# Mutations in a minibinder against a cupin domain-containing protein

The target was a cupin domain-containing protein from Pseudomonadota.

Target sequence: MAQAQRAKPGPNHIETATDPAAFAHWPEGLYGAMKTEEFNGVVGSTLVSETDQVRVWHLRLPPGKRCPFHRHVNPYFWSAHRAGKARGYFSSGEIKDVEHYEGETRHFFYGEGEYMLHSVENIGDTELLFTTVEFLDGPNTPLEVPDSVRLQVPGATAA

Starting minibinder: VELSNDLFGEGSDARIFAIAAVLAHENPDSTDPDEFLRAFDELVREAGYDLSKLSPEELAAVRAALLRNIAAFQELLRRRRAAR

Predicted structure:
């Protein structure tokens, strides 16, 4: 049943820790970065396609680099184009290391008021390359994104 | 691991945009630019940013961009409330 595809684990919400002690094991400066990026809707490197219903992002993250914290509020999925190793820093204070394989695809749903605020660090020796697709018709109002992250196609900005 | 805390340079436009979103969220009804600049200074100091890395001209540009983004967020929010 197509509707039953959501039988995978429940809501992807991650409760933000309110006690700074939950972040005592984070690298210096990272907790502060999260505070300044709490409502960051930029969930990839470049917004490569956008309609009223969908935002499509590419993430390109070189070895040793970390993307800014960003807040997922929309239903979305990503596909990994390359094997690699990532370290996630979650607003709960949890740090999770994961290995990705080529073609790996995960999907996420957020109900009203739910979200995931996190940052990803490339701890491997390959470039992390993802396509992320957000659906804008979910229960939450999408976060705004600046024009500077939108891909400029030839001729699009000059008219 | 290297962590970037720079408020100027590559990617700074998106970073300033994100900070503006925090300040607009925390002060939804304020129109006082001095209040926003005080809140900005406090937030970035607590976050560990080093404003002394910016020239006076660069700092002025960052603050101007911040205030423009806050005003844009507040105008958008007002329009959404009026449409609903």
């Amino acid at each position: 049943m197509a509707q039953a595809q959501r039988a995978k684990p429940g809501p992807n919400h991650i409760e933000t820790a309110t006690d700074p002690a939950a972040f005592a094991h984070w690298p210096e400066g990272l907790y502060g970065a999260m505070k300044t990026e709490e409502f960051n809707g930029v969930v990839g490197s470049t917004l490569v396609s956008e309609t009223d219903q969908v935002r499509v992002w590419h993430l390109r993250l070189p070895p040793g680099k970390r993307c800014p914290f960003h807040r997922h509020v929309n239903p979305y999925f990503w596909s990994a184009h390359r094997a690699g190793k990532a370290r996630g820093y979650f607003s709960s204070g949890e740090i999770k290391d994961v290995e990705h394989y080529e073609g790996e695809t995960r999907h996420f749903f957020y109900g009203e008021g739910e979200y995931m605020l996190h940052s990803v660090e490339n701890i491997g020796d390959t470039e992390l390359l993802f396509t992320t697709v957000e659906f804008l018709d979910g229960p939450n109002t999408p976060l705004e994104v600046p024009d500077s992250v939108r891909l400029q196609v030839p001729g699009a900005t000059a008219a | 691991v290297e962590l970037s805390n720079d408020l100027f340079g590559e990617g700074s436009d998106a970073r300033i945009f994100a900070i503006a979103a925090v300040l607009a969220h925390e002060n939804p009804d304020s129109t006082d630019p001095d209040e926003f600049l005080r809140a900005f200074d406090e937030l970035v100091r607590e976050a560990g940013y080093d404003l002394s890395k910016l020239s006076p001209e660069e700092l002025a540009a960052v603050r101007a961009a911040l205030l423009r983004n806050i005003a844009a967020f507040q105008e958008l929010l007002r329009r959404r409330r009026a449409a609903r």

All structures and outcomes described here were predicted by computation, and none was measured in a laboratory.

## I19T

The first mutant, I19T, showed greatly reduced predicted binding relative to the starting design, which remained the template. In binder helix 1, I19 had rested against target T36, whereas the mutant could not be placed reliably. Threonine is smaller and more polar, so the loss suggested a need for nonpolar cover over T36.

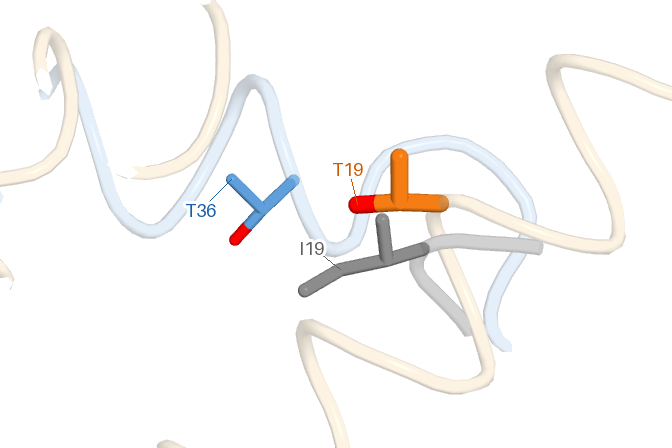
I19T overlaid on the earlier pose beside target T36, with the old side chain in gray, the new one in orange and the target in blue. These views use one predicted model apiece and draw its polar contacts as dashes; the text counts only contacts that most of the models share.

## F17N

F17N was also predicted to impair binding severely. The helix 1 phenylalanine had lain across target E144, V145 and P146, and with asparagine the binder's position became uncertain. A small polar amide probably could not replace a flat ring against valine and proline.

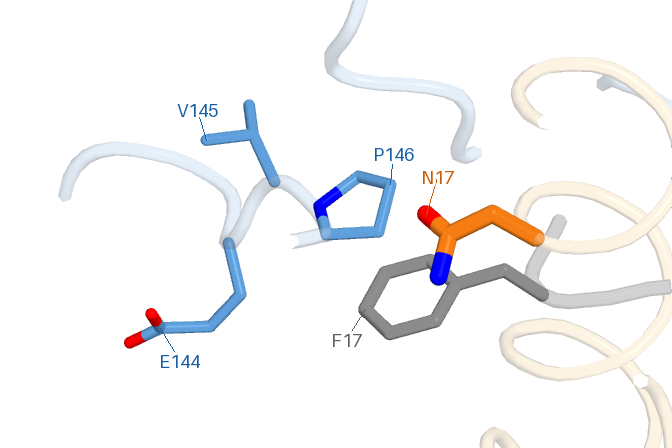
F17N with target residues E144, V145 and P146.

## L43V

Predicted binding fell sharply with L43V. From binder helix 2, L43 had reached target T36, but no dependable complex emerged for the mutant. Valine is shorter and less favorable in helices, so hydrophobicity alone was apparently insufficient.

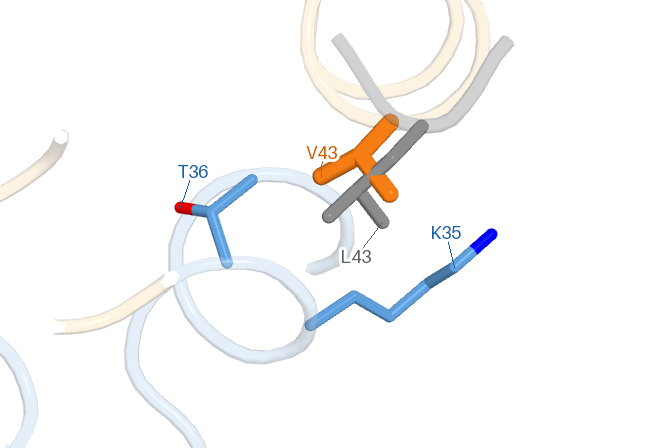
L43V superimposed on the earlier pose, with target K35 and T36.

## L7P

L7P improved predicted binding and became the template. Neither residue at this position in the binder's N-terminal loop touched the target consistently. Elsewhere, binder R15 gained a salt bridge to target E37 and contact with P68, while binder V1 and L3 left target E121 and L30, respectively. Proline restricts the backbone and may have acted indirectly by redirecting the loop.

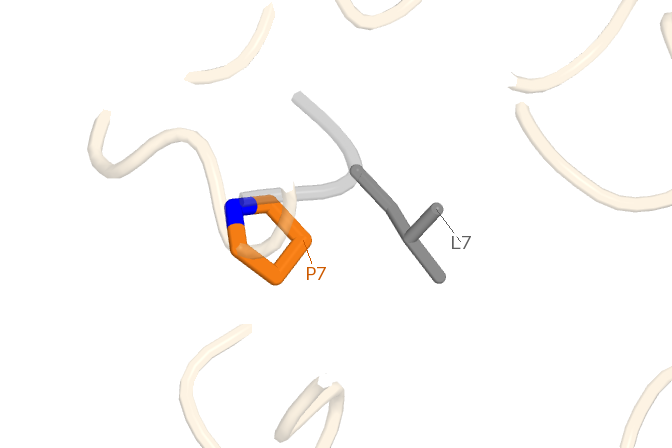
L7P with the old binder overlaid on the new pose and no target residue near enough to show.

## A18S

With A18S, predicted binding was essentially unchanged, and the template was retained. In helix 1, alanine had touched target N40; serine instead formed a hydrogen bond to the backbone of target T36. The binder shifted, bringing its F8 against target G44, S45 and L59 but separating its R15 from target P68. These gains and losses may have cancelled out.

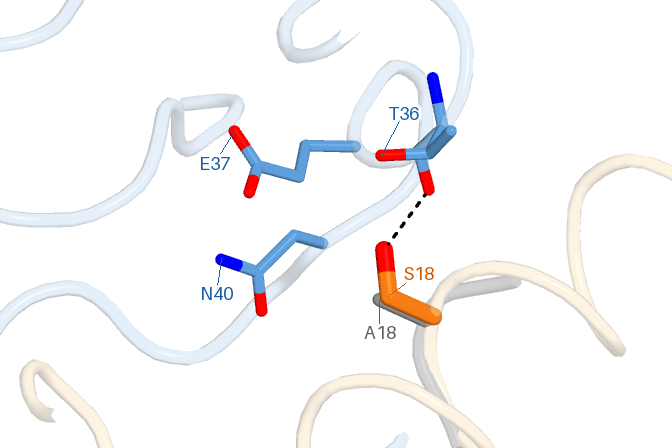
A18S with target T36, E37 and N40.

## A20G

A20G caused a large reduction in predicted binding. Binder A20 had made no persistent contact with the target, so lost contacts did not explain why the mutant lacked a reliable placement. Glycine may have destabilized helix 1, which carried several interface residues.

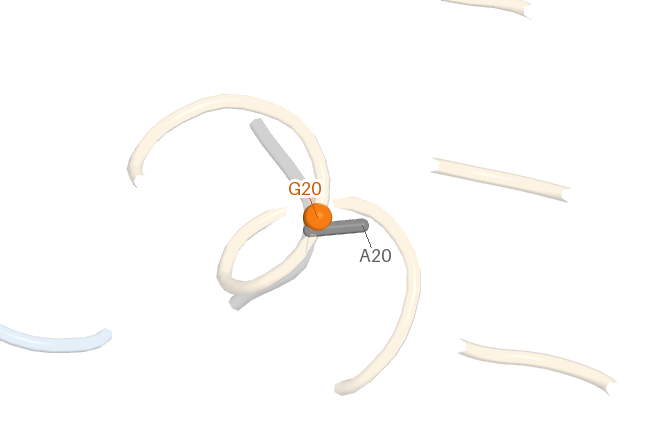
A20G, with no target residue close enough to appear.

## A47E

A47E was predicted to impair binding greatly. The helix 2 alanine had sat against target G32 and A33, and glutamate left the complex poorly defined. Such small target residues allow a helix to approach closely, probably leaving little room for a long, charged side chain.

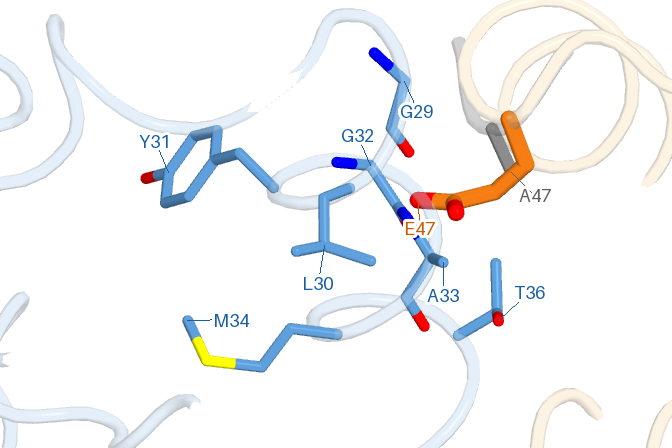
A47E overlaid on the earlier pose, with target residues including G32, A33 and T36.

## L76Y

Predicted binding was much reduced by L76Y. Leucine in binder helix 3 had leaned against target E144, while the tyrosine mutant gave no trustworthy arrangement. The larger, rigid ring may have fitted poorly where leucine could nestle against the glutamate.

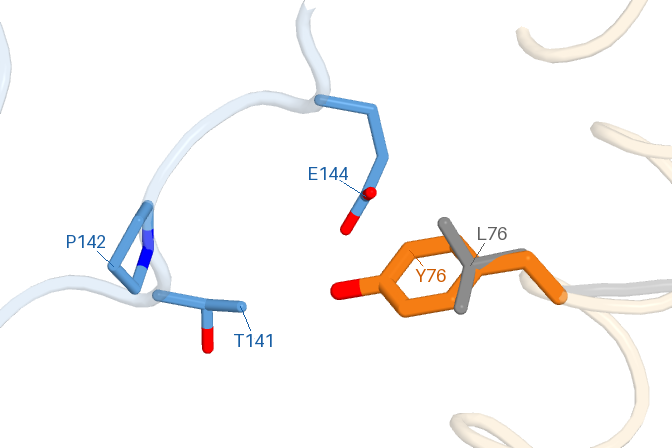
L76Y superimposed on the earlier pose, with target T141, P142 and E144.

## F17H

F17H left predicted binding about the same and was not carried forward. Histidine preserved the contacts with target E144, V145 and P146, and binder V22 additionally met target E38. Together with F17N, this suggested that a flat aromatic ring mattered more here than strong hydrophobicity.

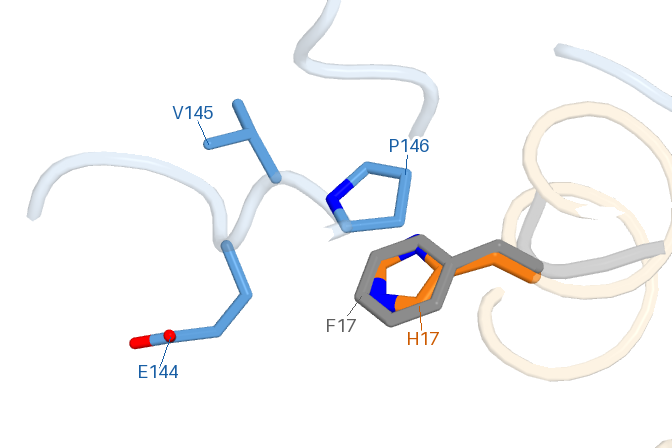
F17H beside target E144, V145 and P146.

## R80K

R80K reduced predicted binding. This helix 3 arginine had formed a salt bridge with target E144 in the starting design, but in the current template it only grazed target T141, as did lysine. The contacts therefore did not explain the decline, although positive charge alone seemed inadequate.

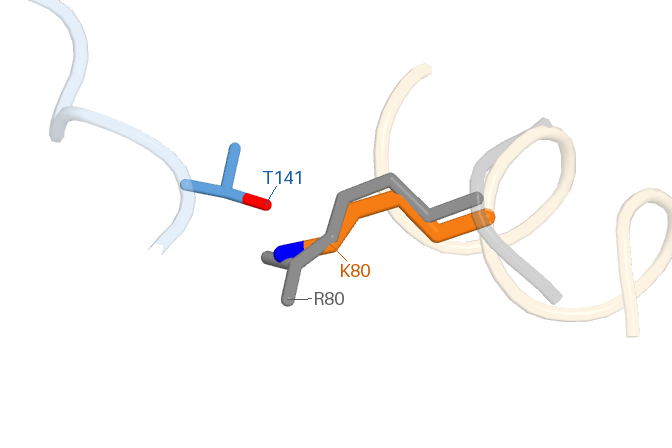
R80K with target T141.

## R80T

A much larger reduction in predicted binding followed R80T. Arginine's marginal contact with target T141 gave way to a complex that could not be modelled with confidence. Threonine lacks the length and charge that lysine retained and is less suited to a helix, any of which might account for the steeper loss.

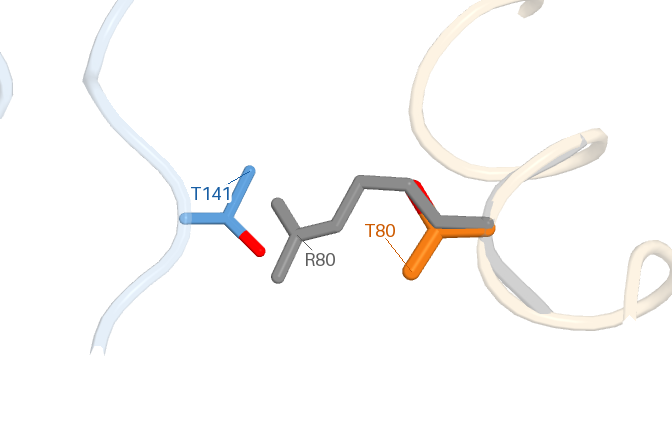
R80T overlaid on the earlier pose, near target T141.

## G11F

G11F greatly improved predicted binding, and the resulting L7P/G11F design became the template. Neither glycine nor phenylalanine at this loop position engaged the target steadily. However, binder P7 now met target S45, and binder F8 gained contacts with target L61 and C67. Replacing a flexible glycine with a bulky residue may have settled the loop into a shape that presented these neighbors to the target.

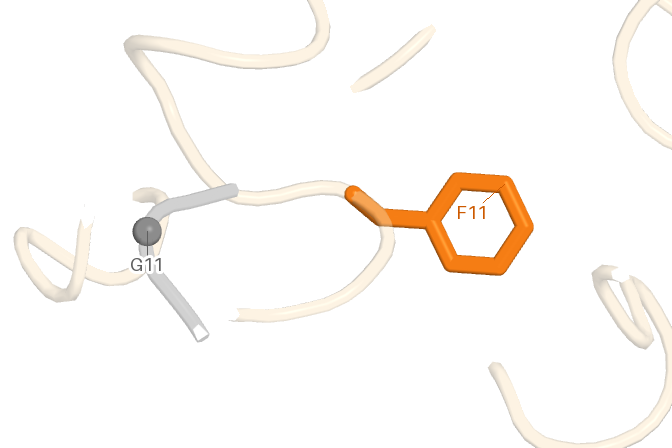
G11F with the old binder overlaid on the new pose and no target residue within drawing range.

## F8I

Predicted binding was strongly reduced in the F8I mutant. The loop phenylalanine had spanned target L61, C67 and P68, whereas isoleucine reached only P68. Binder P7 also lost target S45, and binder D13 lost its hydrogen bond and packing with target S148. The broad ring appeared to anchor this region in a way that a shorter, branched side chain could not.

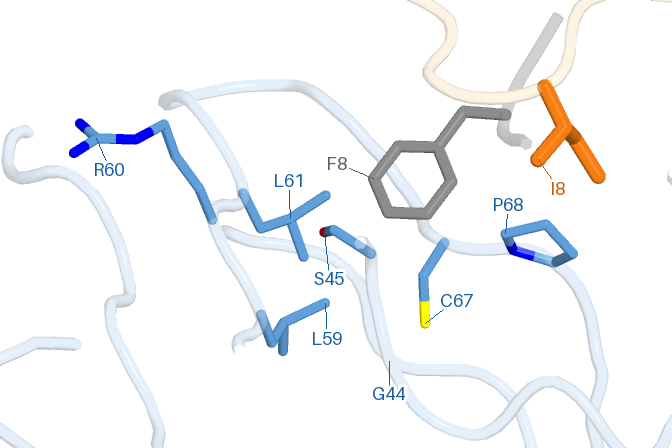
F8I among target residues including S45, L61, C67 and P68.

## V22F

V22F made no appreciable difference to predicted binding, so the template stood. Valine in helix 1 had touched target T36, and phenylalanine extended this contact to K35 and F39. The site evidently had room for a ring, but the broader contact brought no net advantage.

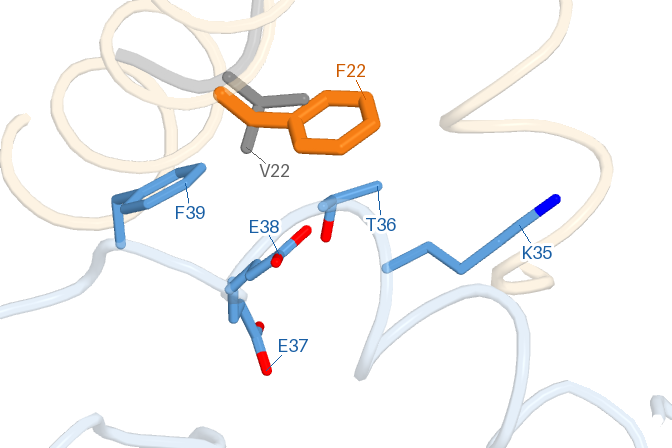
V22F with target K35, T36, E37, E38 and F39.

## A47W

A47W was predicted to impair binding heavily. Binder A47 had adjoined target A33 in this template, and tryptophan left the binding mode unresolved. Because both a charged and an aromatic replacement gave large losses, limited space was the simplest explanation.

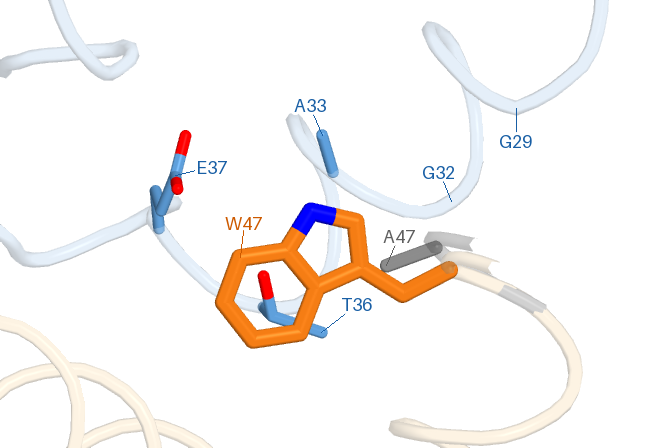
A47W with target G29, G32, A33, T36 and E37.

## A18D

Predicted binding dropped steeply with A18D. Binder A18 had lain against target N40, and the mutant had no well-supported position on the target. Since serine had been tolerated in an earlier template, polarity alone was an unlikely cause. Aspartate's greater size, or its negative charge near an acidic stretch of the target, was more plausible.

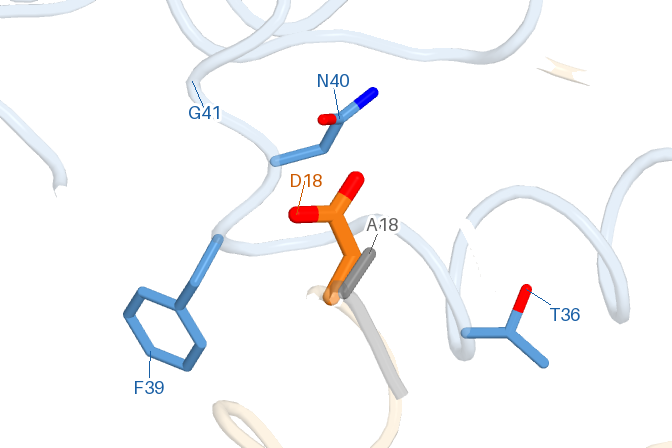
A18D superimposed on the earlier pose, with target T36, F39, N40 and G41.

## R15N

R15N reduced predicted binding substantially and was not retained. From helix 1, arginine had formed a salt bridge with target E37 and lain against P68; asparagine merely brushed E37. The short, neutral amide probably lacked both the charge and the reach for this site.

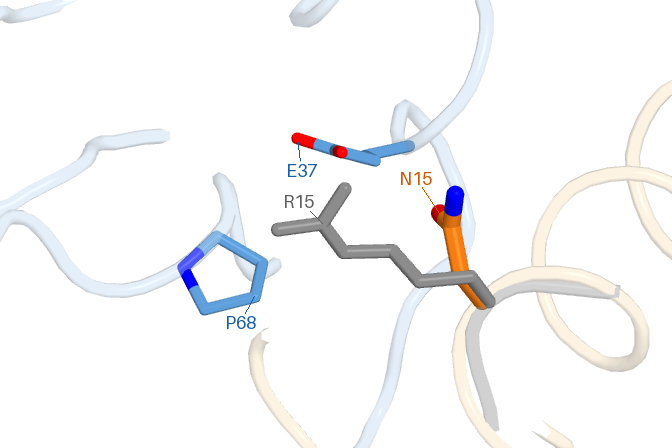
R15N with target E37 and P68.

## The final design and the target's preferences

The best design overall was L7P/G11F, which had a confidently modelled interface and greatly improved predicted binding over the start.

Final sequence: VELSNDPFGEFSDARIFAIAAVLAHENPDSTDPDEFLRAFDELVREAGYDLSKLSPEELAAVRAALLRNIAAFQELLRRRRAAR

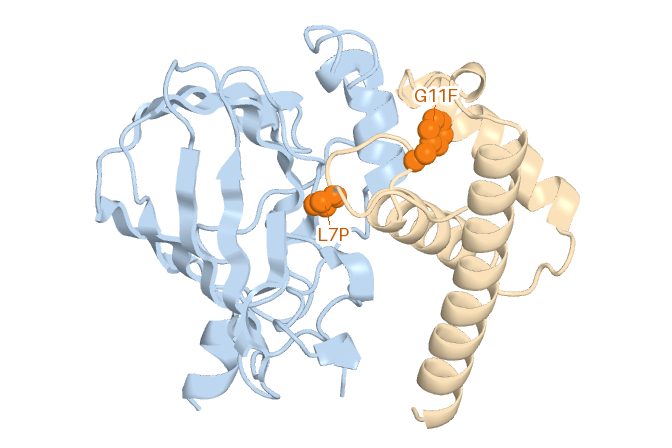
The final complex, with the target in pale blue, the binder in pale orange and the side chains that differ from the start as orange spheres.

The predictions favored proline at binder position 7 and phenylalanine at 11, probably for their effect on loop shape, together with the ring of F8 against target L61, C67 and P68. In helix 1, they favored a long, positive side chain at 15 for target E37, an aromatic ring at 17 for target E144 to P146, and a small, uncharged residue at 18. Target T36 was better served by isoleucine at binder position 19 than by threonine, and either valine or phenylalanine sufficed at 22. Helix 2 fared best with leucine at 43 and alanine at 47, the latter facing target A33. In helix 3, L76 and R80 were preferred, and both met target E144 in the final model, the arginine through a salt bridge.

Binder D13, H25, E46, Y49 and F73 also contacted target S148, F39, K35, E37 and E144, respectively, but were never mutated, so their importance remained untested.

The predictions disfavored extra bulk at binder positions 47 and 76, negative charge at 18, glycine at 20, loss of the ring at 8 or 17, and shorter side chains at 15, 19, 43 and 80.